Student: The target is a four helix bundle protein from the Bacteroidota/Chlorobiota group: MAISKSSNLEQRLIEFCVLLAELIPELPQTRIGNYIADHLVRSGFSPSFNYAEAQDAESRHDFIHKLKVVLKELRESLVALKITYRLHLVKSEVKVVAAIKETNELVSIFVASVRTARSHSGPKSDS

The starting minibinder is: MRFRITRESFRRVARSRAEEYRRRLRSGEFEGNPGRRRRFLRSYAGFLRIFLEILRALERRAR

Co-folded model of the target and the binder:
Amino acid sequence: MAISKSSNLEQRLIEFCVLLAELIPELPQTRIGNYIADHLVRSGFSPSFNYAEAQDAESRHDFIHKLKVVLKELRESLVALKITYRLHLVKSEVKVVAAIKETNELVSIFVASVRTARSHSGPKSDS
Amino acid sequence: MRFRITRESFRRVARSRAEEYRRRLRSGEFEGNPGRRRRFLRSYAGFLRIFLEILRALERRAR
């Protein structure tokens, strides 16, 4: 029994949210720790919402746009997680490494999704 | 404590997004275009489904 690719990807994004929710409380109550926490709350949870909304996009261009927003948010989360790791801001370093790995994999998936969506454009695209 | 704050922040972000959906539905943007309105409502339903799934996942981990 196979689960559709979009269904599996949604679950990965949901689990990514859970992973971040476990890491964010470990961040120190310092300027950098609070900045990272606030940033991850925004950039780490929104990819799941934007991806779900992309399933009902109004057009191919709208779909591609929503996927690019997901990419931007994942890349922002990746930078925040790398800073977290390099500055040793949390004790769960194995969990941060796992989050970085998952973020990189998700970025790769959405890069491929955007490329695929663009390659199915009609005979001529405006860009 | 920080975990509780994160859940509150998540709900606040989600509530803001839900209010924007409702504002657009009230705005007249979809007048005369029922197909576009139905697609927008499906998008809103998709967002709500994901919001609830994340909440359930967070509550499972809090046990």
């Amino acid at each position: 029994m196979a689960i559709s690719k979009s269904s599996n990807l949604e679950q990965r994004l949901i689990e990514f949210c859970v992973l971040l929710a476990e890491l964010i409380p470990e961040l120190p109550q310092t300027r950098i720790g609070n900045y990272i926490a606030d940033h991850l709350v925004r950039s780490g949870f929104s990819p799941s919402f934007n991806y779900a909304e992309a399933q009902d996009a109004e057009s191919r261009h709208d779909f591609i746009h929503k996927l690019k927003v997901v990419l931007k948010e994942l890349r922002e989360s990746l930078v925040a997680l790398k800073i977290t790791y390099r500055l040793h801001l949390v004790k769960s370093e194995v969990k941060v490494v796992a989050a970085i790995k998952e973020t990189n994999e998700l970025v790769s998936i959405f890069v491929a999704s955007v490329r695929t969506a663009r390659s199915h454009s009609g005979p001529k695209s405006d860009s | 404590m920080r975990f509780r704050i994160t859940r509150e922040s998540f709900r606040r972000v989600a509530r803001s997004r839900a209010e924007e959906y409702r504002r657009r539905l009230r705005s007249g943007e979809f007048e005369g275009n029922p197909g576009r309105r139905r697609r927008f409502l499906r998008s809103y339903a998709g967002f709500l489904r994901i919001f609830l799934e994340i909440l359930r996942a967070l509550e499972r981990r809090a046990r």

Tutor: Every structure and binding effect here is a model's prediction, plausible but unmeasured.

Student: Does R2E leave the binder's predicted affinity intact?

Tutor: Yes, it stays about the same. R2, in the binder's first helix, rests on target P25 and hydrogen bonds to the backbone of L27. Glutamate keeps only the P25 contact, so that bond seems dispensable. The starting design remains the running best.

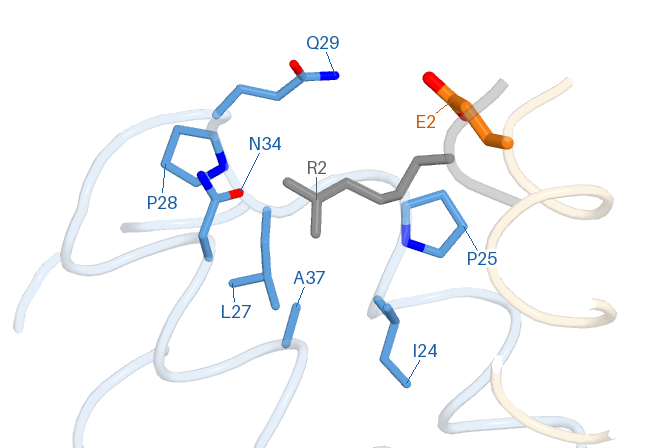
R2E near target P25 and L27, with the old side chain gray, the new one orange and target residues blue. Here and below, any dashes link polar atoms that lie close in one sampled model; the description keeps to bonds found in a majority of the models.

Student: Is the variant with T6I and R17G predicted to bind more strongly than the running best?

Tutor: No, far more weakly. In the first helix, T6 lies against target A21 and F45, while R17 lies on F49, hydrogen bonds to N50 and forms a salt bridge with target E53. The variant has no reliable placement on the target. Glycine removes R17's side chain and can destabilize a helix, but this pair cannot show which edit is responsible.

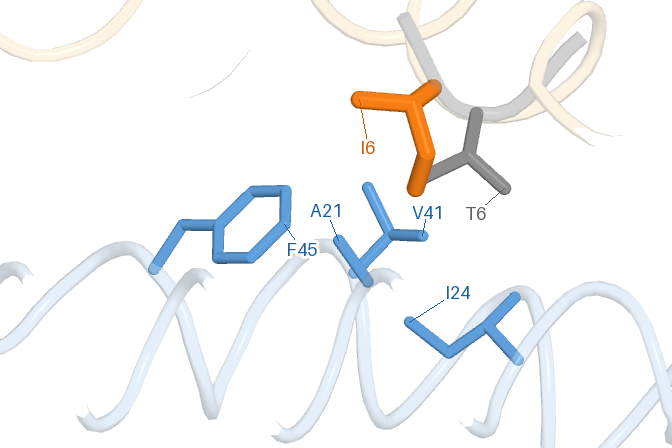
T6I with target A21, I24, V41 and F45.

Student: Is the interaction likely to be reinforced by R17V alone?

Tutor: No, it is likely to be severely undermined, again with no trustworthy pose. Valine is short and nonpolar, unable to replace arginine's bonds to target N50 and E53. Since this edit stands alone, R17 looks like an anchor, and it stays.

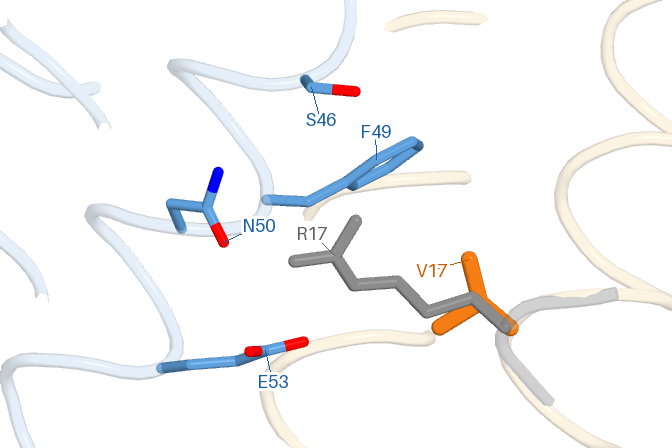
R17V, overlaid on the earlier design's pose, with target S46, F49, N50 and E53.

Student: If the A57N variant were built, would it beat the running best at binding?

Tutor: Probably not; they'd be even. A57, in the binder's second helix, only grazes target I14 and V18. Asparagine settles against V18 and binder I50 gains I14, but binder L58 leaves V18 and R39 leaves target E58. The gains and losses may cancel, and alanine is kept.

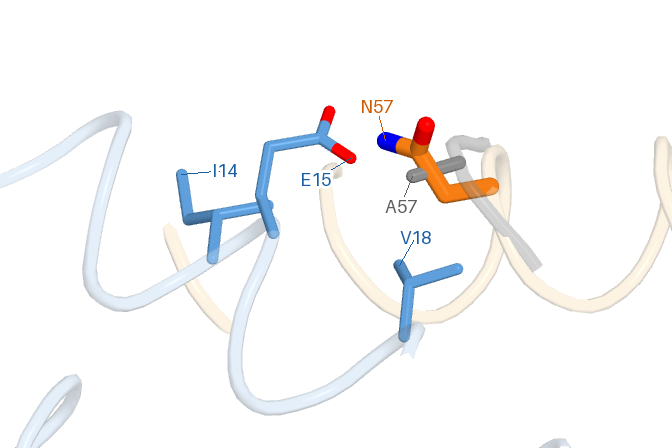
A57N with target I14, E15 and V18.

Student: Compared with the running best, does F47M improve predicted binding?

Tutor: Yes, it improves. F47, in the second helix, touches target F49. Methionine keeps that contact and also reaches target E53, although the binder's own E53 loses its hydrogen bond to Q11. A flexible chain may fit here better than a rigid ring. This becomes the running best.

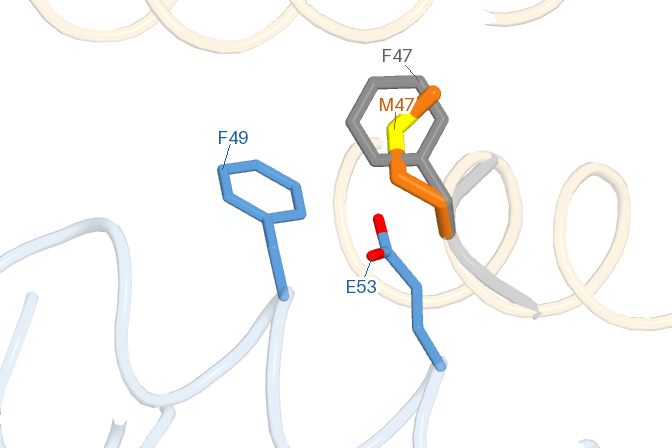
F47M with target F49 and E53.

Student: Is the variant with R36P and R42Q expected to hold the target more tightly?

Tutor: Seemingly not; its grip loosens. These second-helix arginines form salt bridges with an acidic target loop, R36 with E58 and R42 with D56. Proline hardly reaches E58, and glutamine touches D56 without a charge to pair with it. Losing either bridge could explain the decline, as could proline straining the helix. Both arginines stay.

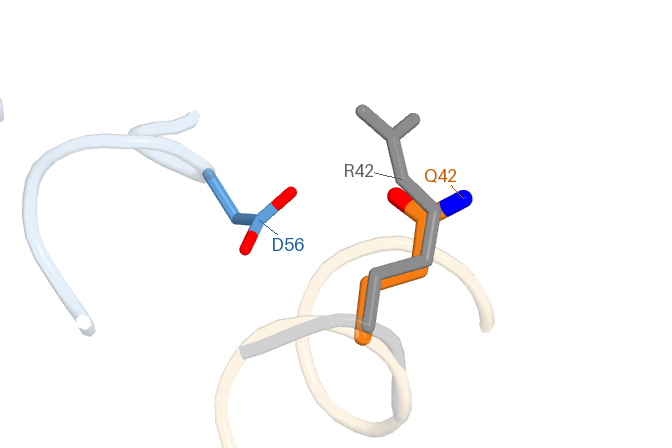
R42Q with target D56.

Student: Do V13M and R39K together leave the modelled affinity intact?

Tutor: It actually increases, giving a new running best. V13, in the first helix, touches only target F49, whereas methionine spreads across V41, R42, F45 and F49. Binder I54 also gains F45. In the second helix, K39 only brushes the loop where R39 lay against D56 and E58. The wider nonpolar coverage by M13 is the likelier cause, though neither edit is isolated.

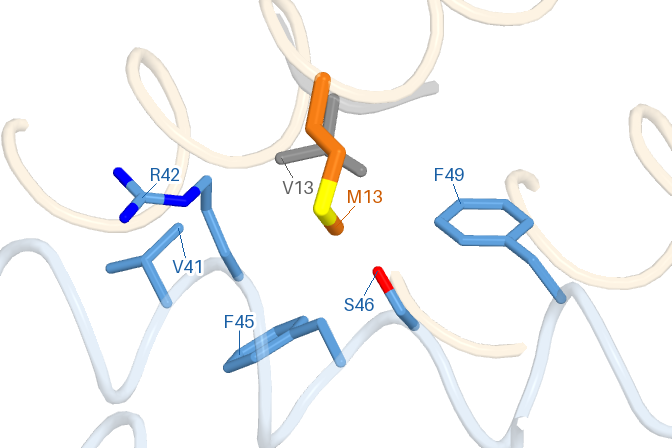
V13M with target V41, R42, F45, S46 and F49.

Student: Is the variant with F10Y and Y21H a stronger predicted binder?

Tutor: No, it is much weaker and is set aside. Both edits are in the first helix. Tyrosine keeps F10's contacts with target F45 and F49, but brings a hydroxyl to a nonpolar patch. Histidine loses Y21's hydrogen bond to target E53 and scarcely touches it. Binder R61 also loses its salt bridge with E15. Either edit could be costly.

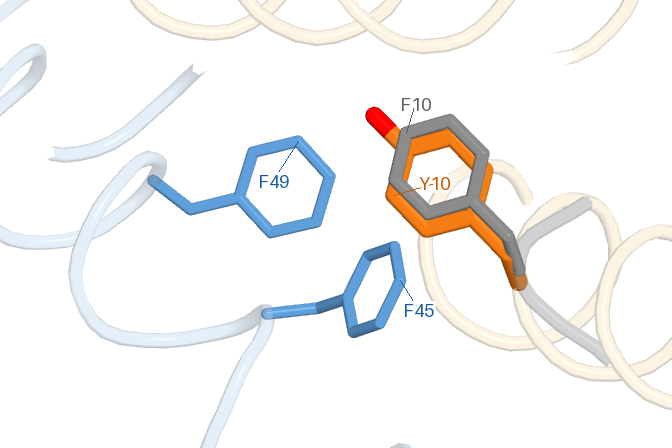
F10Y with target F45 and F49.

Student: Are M47F and I50L likely to reinforce the interaction?

Tutor: No, they are likely to undermine it badly. Returning to phenylalanine gives up M47's contact with target E53, undoing a favorable edit. One turn along, leucine keeps I50's contacts with target E10, I14, S48 and F49 but misses A52. Its different branching may fit poorly, though its share of the loss is unclear. Neither is kept.

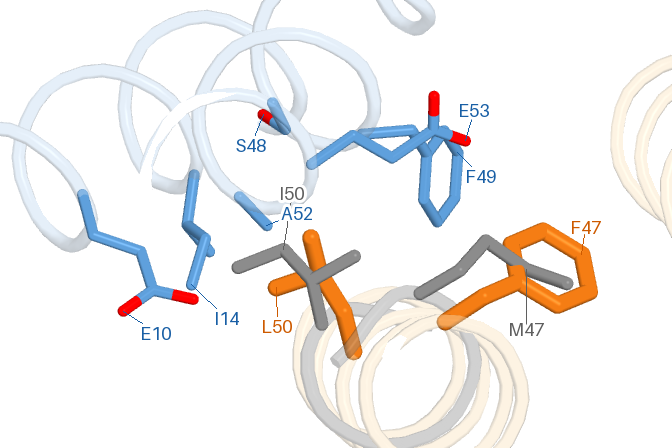
I50L and M47F with target E10, I14, S48, F49, A52 and E53.

Student: Would a variant with M13S and R24S beat the running best at binding?

Tutor: Probably not; it would fall far short. Neither serine, both in the first helix, makes lasting contact. R24 only skims target E58, but M13 covers V41, R42, F45 and F49, so uncovering that largely nonpolar patch is the more plausible cause. The running best stands.

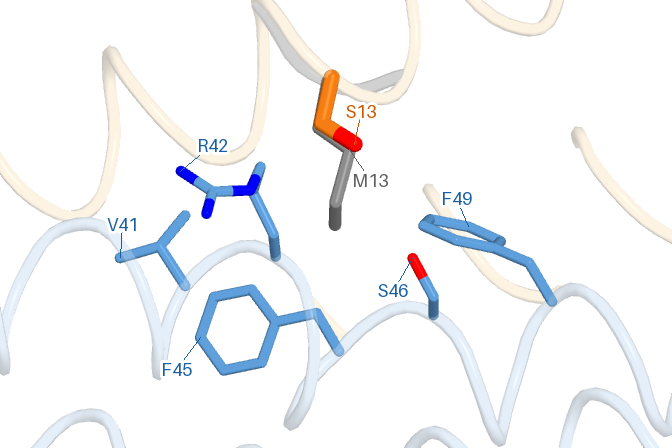
M13S with target V41, R42, F45, S46 and F49.

Student: Does the version with I50V and R61L show improved binding in the predictions?

Tutor: Yes, and it becomes the running best. Valine keeps isoleucine's branching near the backbone and its contacts with target E10, S48, F49 and A52, giving up I14. Near the end of the second helix, R61 touches V18 and forms salt bridges with target E15 and E22; leucine instead lies against A21 and E22. Binder R2 gains contacts with I24 and L27. Nonpolar packing may outweigh those bridges, but the credit cannot be divided between the edits.

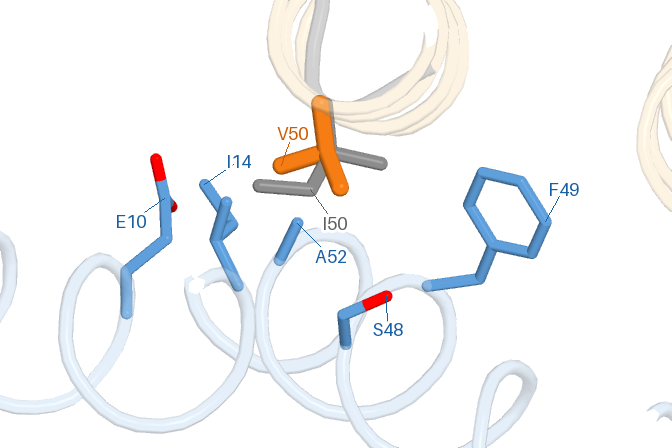
I50V with target E10, I14, S48, F49 and A52.

Student: With K39D and R49P, is the binder predicted to hold on more tightly?

Tutor: Seemingly not; its grip loosens greatly, so both are dropped. Aspartate puts a negative charge beside target D56, where lysine suited the acidic loop. Proline removes binder R49's salt bridge with target E10 and, lacking a backbone amide hydrogen, may disrupt the middle of the second helix.

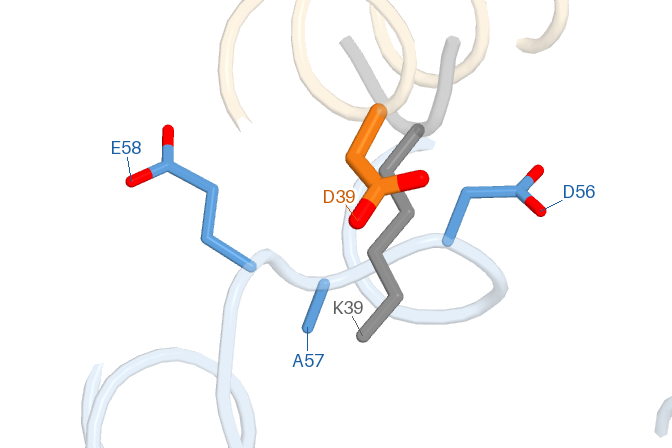
K39D with target D56, A57 and E58.

Student: Do E20R and E53R leave the expected affinity intact?

Tutor: Yes, it is about unchanged. Position 20, in the first helix, makes no sustained contact either way. Binder E53, in the second, sits near the like charge of target E10. Arginine turns that into a salt bridge while still bonding to Q11 and touching I14. However, binder Y21 loses its hydrogen bond to target E53, perhaps offsetting the gain. Neither edit carries forward.

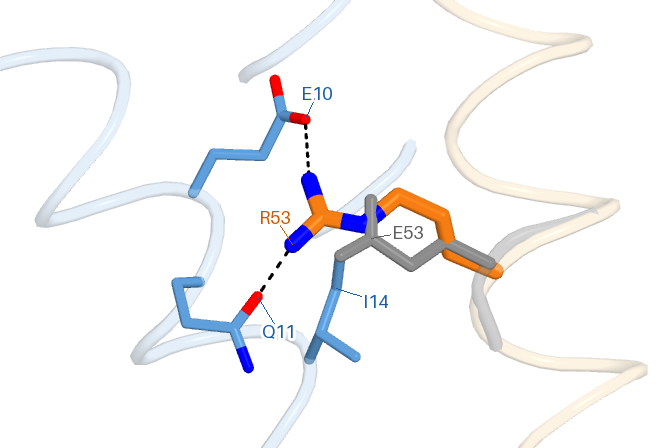
E53R with target E10, Q11 and I14.

Student: Is the variant with R17F and R49T predicted to be stronger than the running best?

Tutor: No, far weaker, and it has no dependable pose. Phenylalanine cannot reproduce R17's hydrogen bonds to target S46 and N50 or its salt bridge with target E53. Threonine has no charge to replace R49's pairing with E10. The result fits the earlier losses at position 17, leaving the cost of R49T unknown. Both arginines remain.

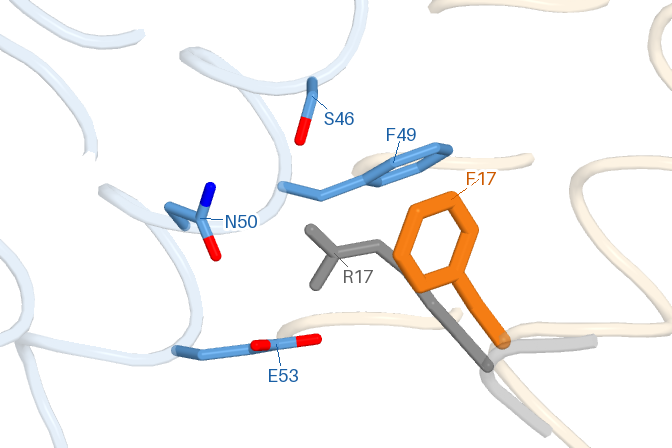
R17F, overlaid on the earlier design's pose, with target S46, F49, N50 and E53.

Student: Is the interaction likely to be reinforced by Y21N and S43E?

Tutor: No, it is likely to suffer heavily. Asparagine loses Y21's packing and hydrogen bond with target E53. In the second helix, S43 just grazes target E53 and D56. Glutamate presses against both and gains a salt bridge with K66, but sits near the negative charges of target E53, E58 and D62. Repulsion and the missing tyrosine may both matter, and neither edit is kept.

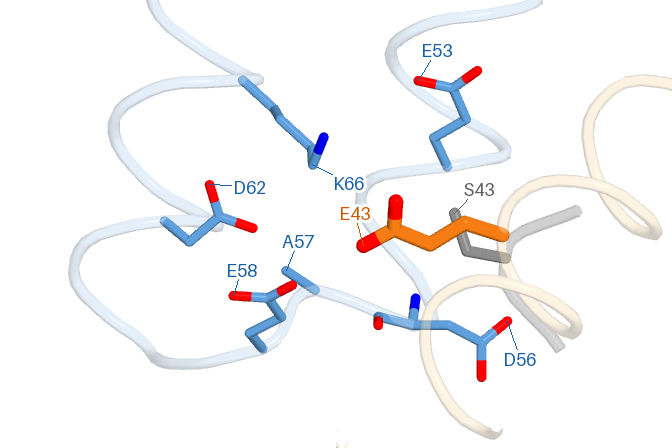
S43E with target E53, D56, A57, E58, D62 and K66.

Student: If built with T6I and F10V, would the binder outdo the running best?

Tutor: Most likely, yes, so both carry forward. T6 by now touches only target V41, while isoleucine reaches A21, I24, P25 and F45, a nonpolar surface that suits it. Valine keeps F10's contact with F45 but gives up F49, which binder I54 picks up. The smaller residue may leave its neighbors room to settle. This also suggests that R17G drove the earlier loss involving T6I.

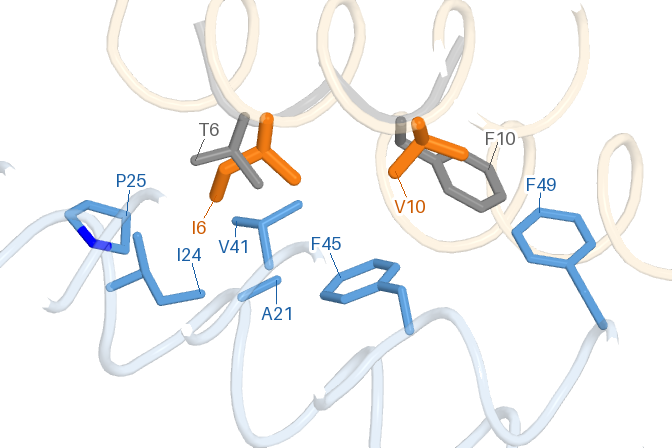
T6I and F10V with target A21, I24, P25, V41, F45 and F49.

Student: Against the running best, does E53N improve computed binding?

Tutor: No, it is on a par. Asparagine removes the like charge near target E10, but loses the Q11 hydrogen bond and most of the contact with I14. These may balance, so glutamate stays.

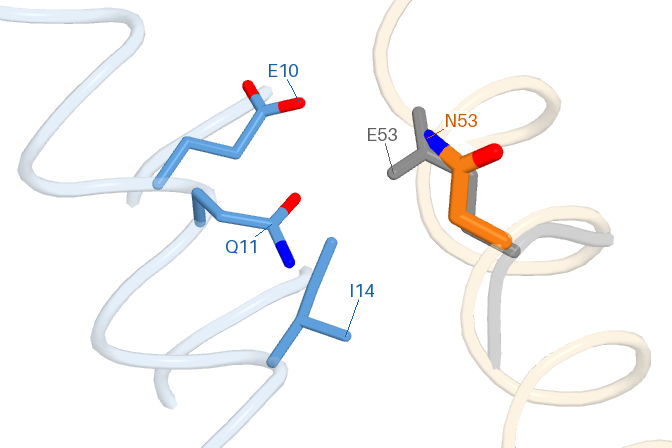
E53N with target E10, Q11 and I14.

Student: Which design is best overall?

Tutor: The one carrying T6I, F10V, V13M, R39K, F47M, I50V and R61L. It is predicted to bind far better than the start, with a confidently modelled interface: MRFRIIRESVRRMARSRAEEYRRRLRSGEFEGNPGRRRKFLRSYAGMLRVFLEILRALERLAR

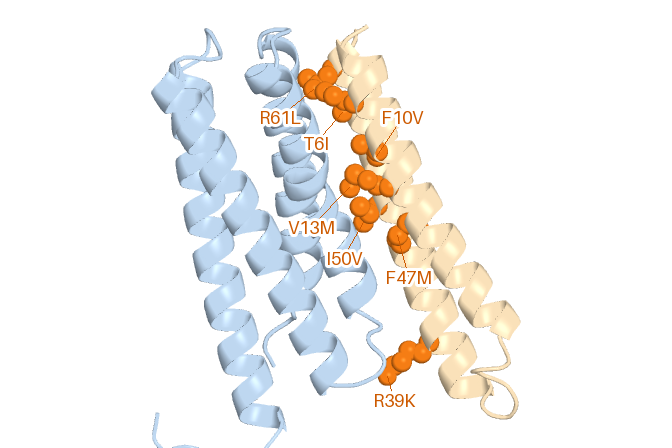
The final complex, with the target pale blue, the binder pale orange and side chains that differ from the start as orange spheres.

Student: What does this target want from a binder?

Tutor: The predictions favor nonpolar side chains from both helices around target F45 and F49: methionine at binder positions 13 and 47, valine at 10 and 50, and the original F51 and I54. I6 and L61 extend that coverage to target A21. Most of these arrived in paired edits, so their individual value is inferred.

Among polar contacts, the predictions most clearly favor R17, which bonds to target N50 and E53. They also support keeping Y21 against target E53, and binder R36, R42 and R49 opposite target E58, D56 and E10. Binder positions 2, 20, 53 and 57 tolerate the changes tried.

They argue against replacing R17, shrinking M13 to serine, putting proline in the second helix, or placing acidic side chains at 39 or 43, beside the target's acidic loop.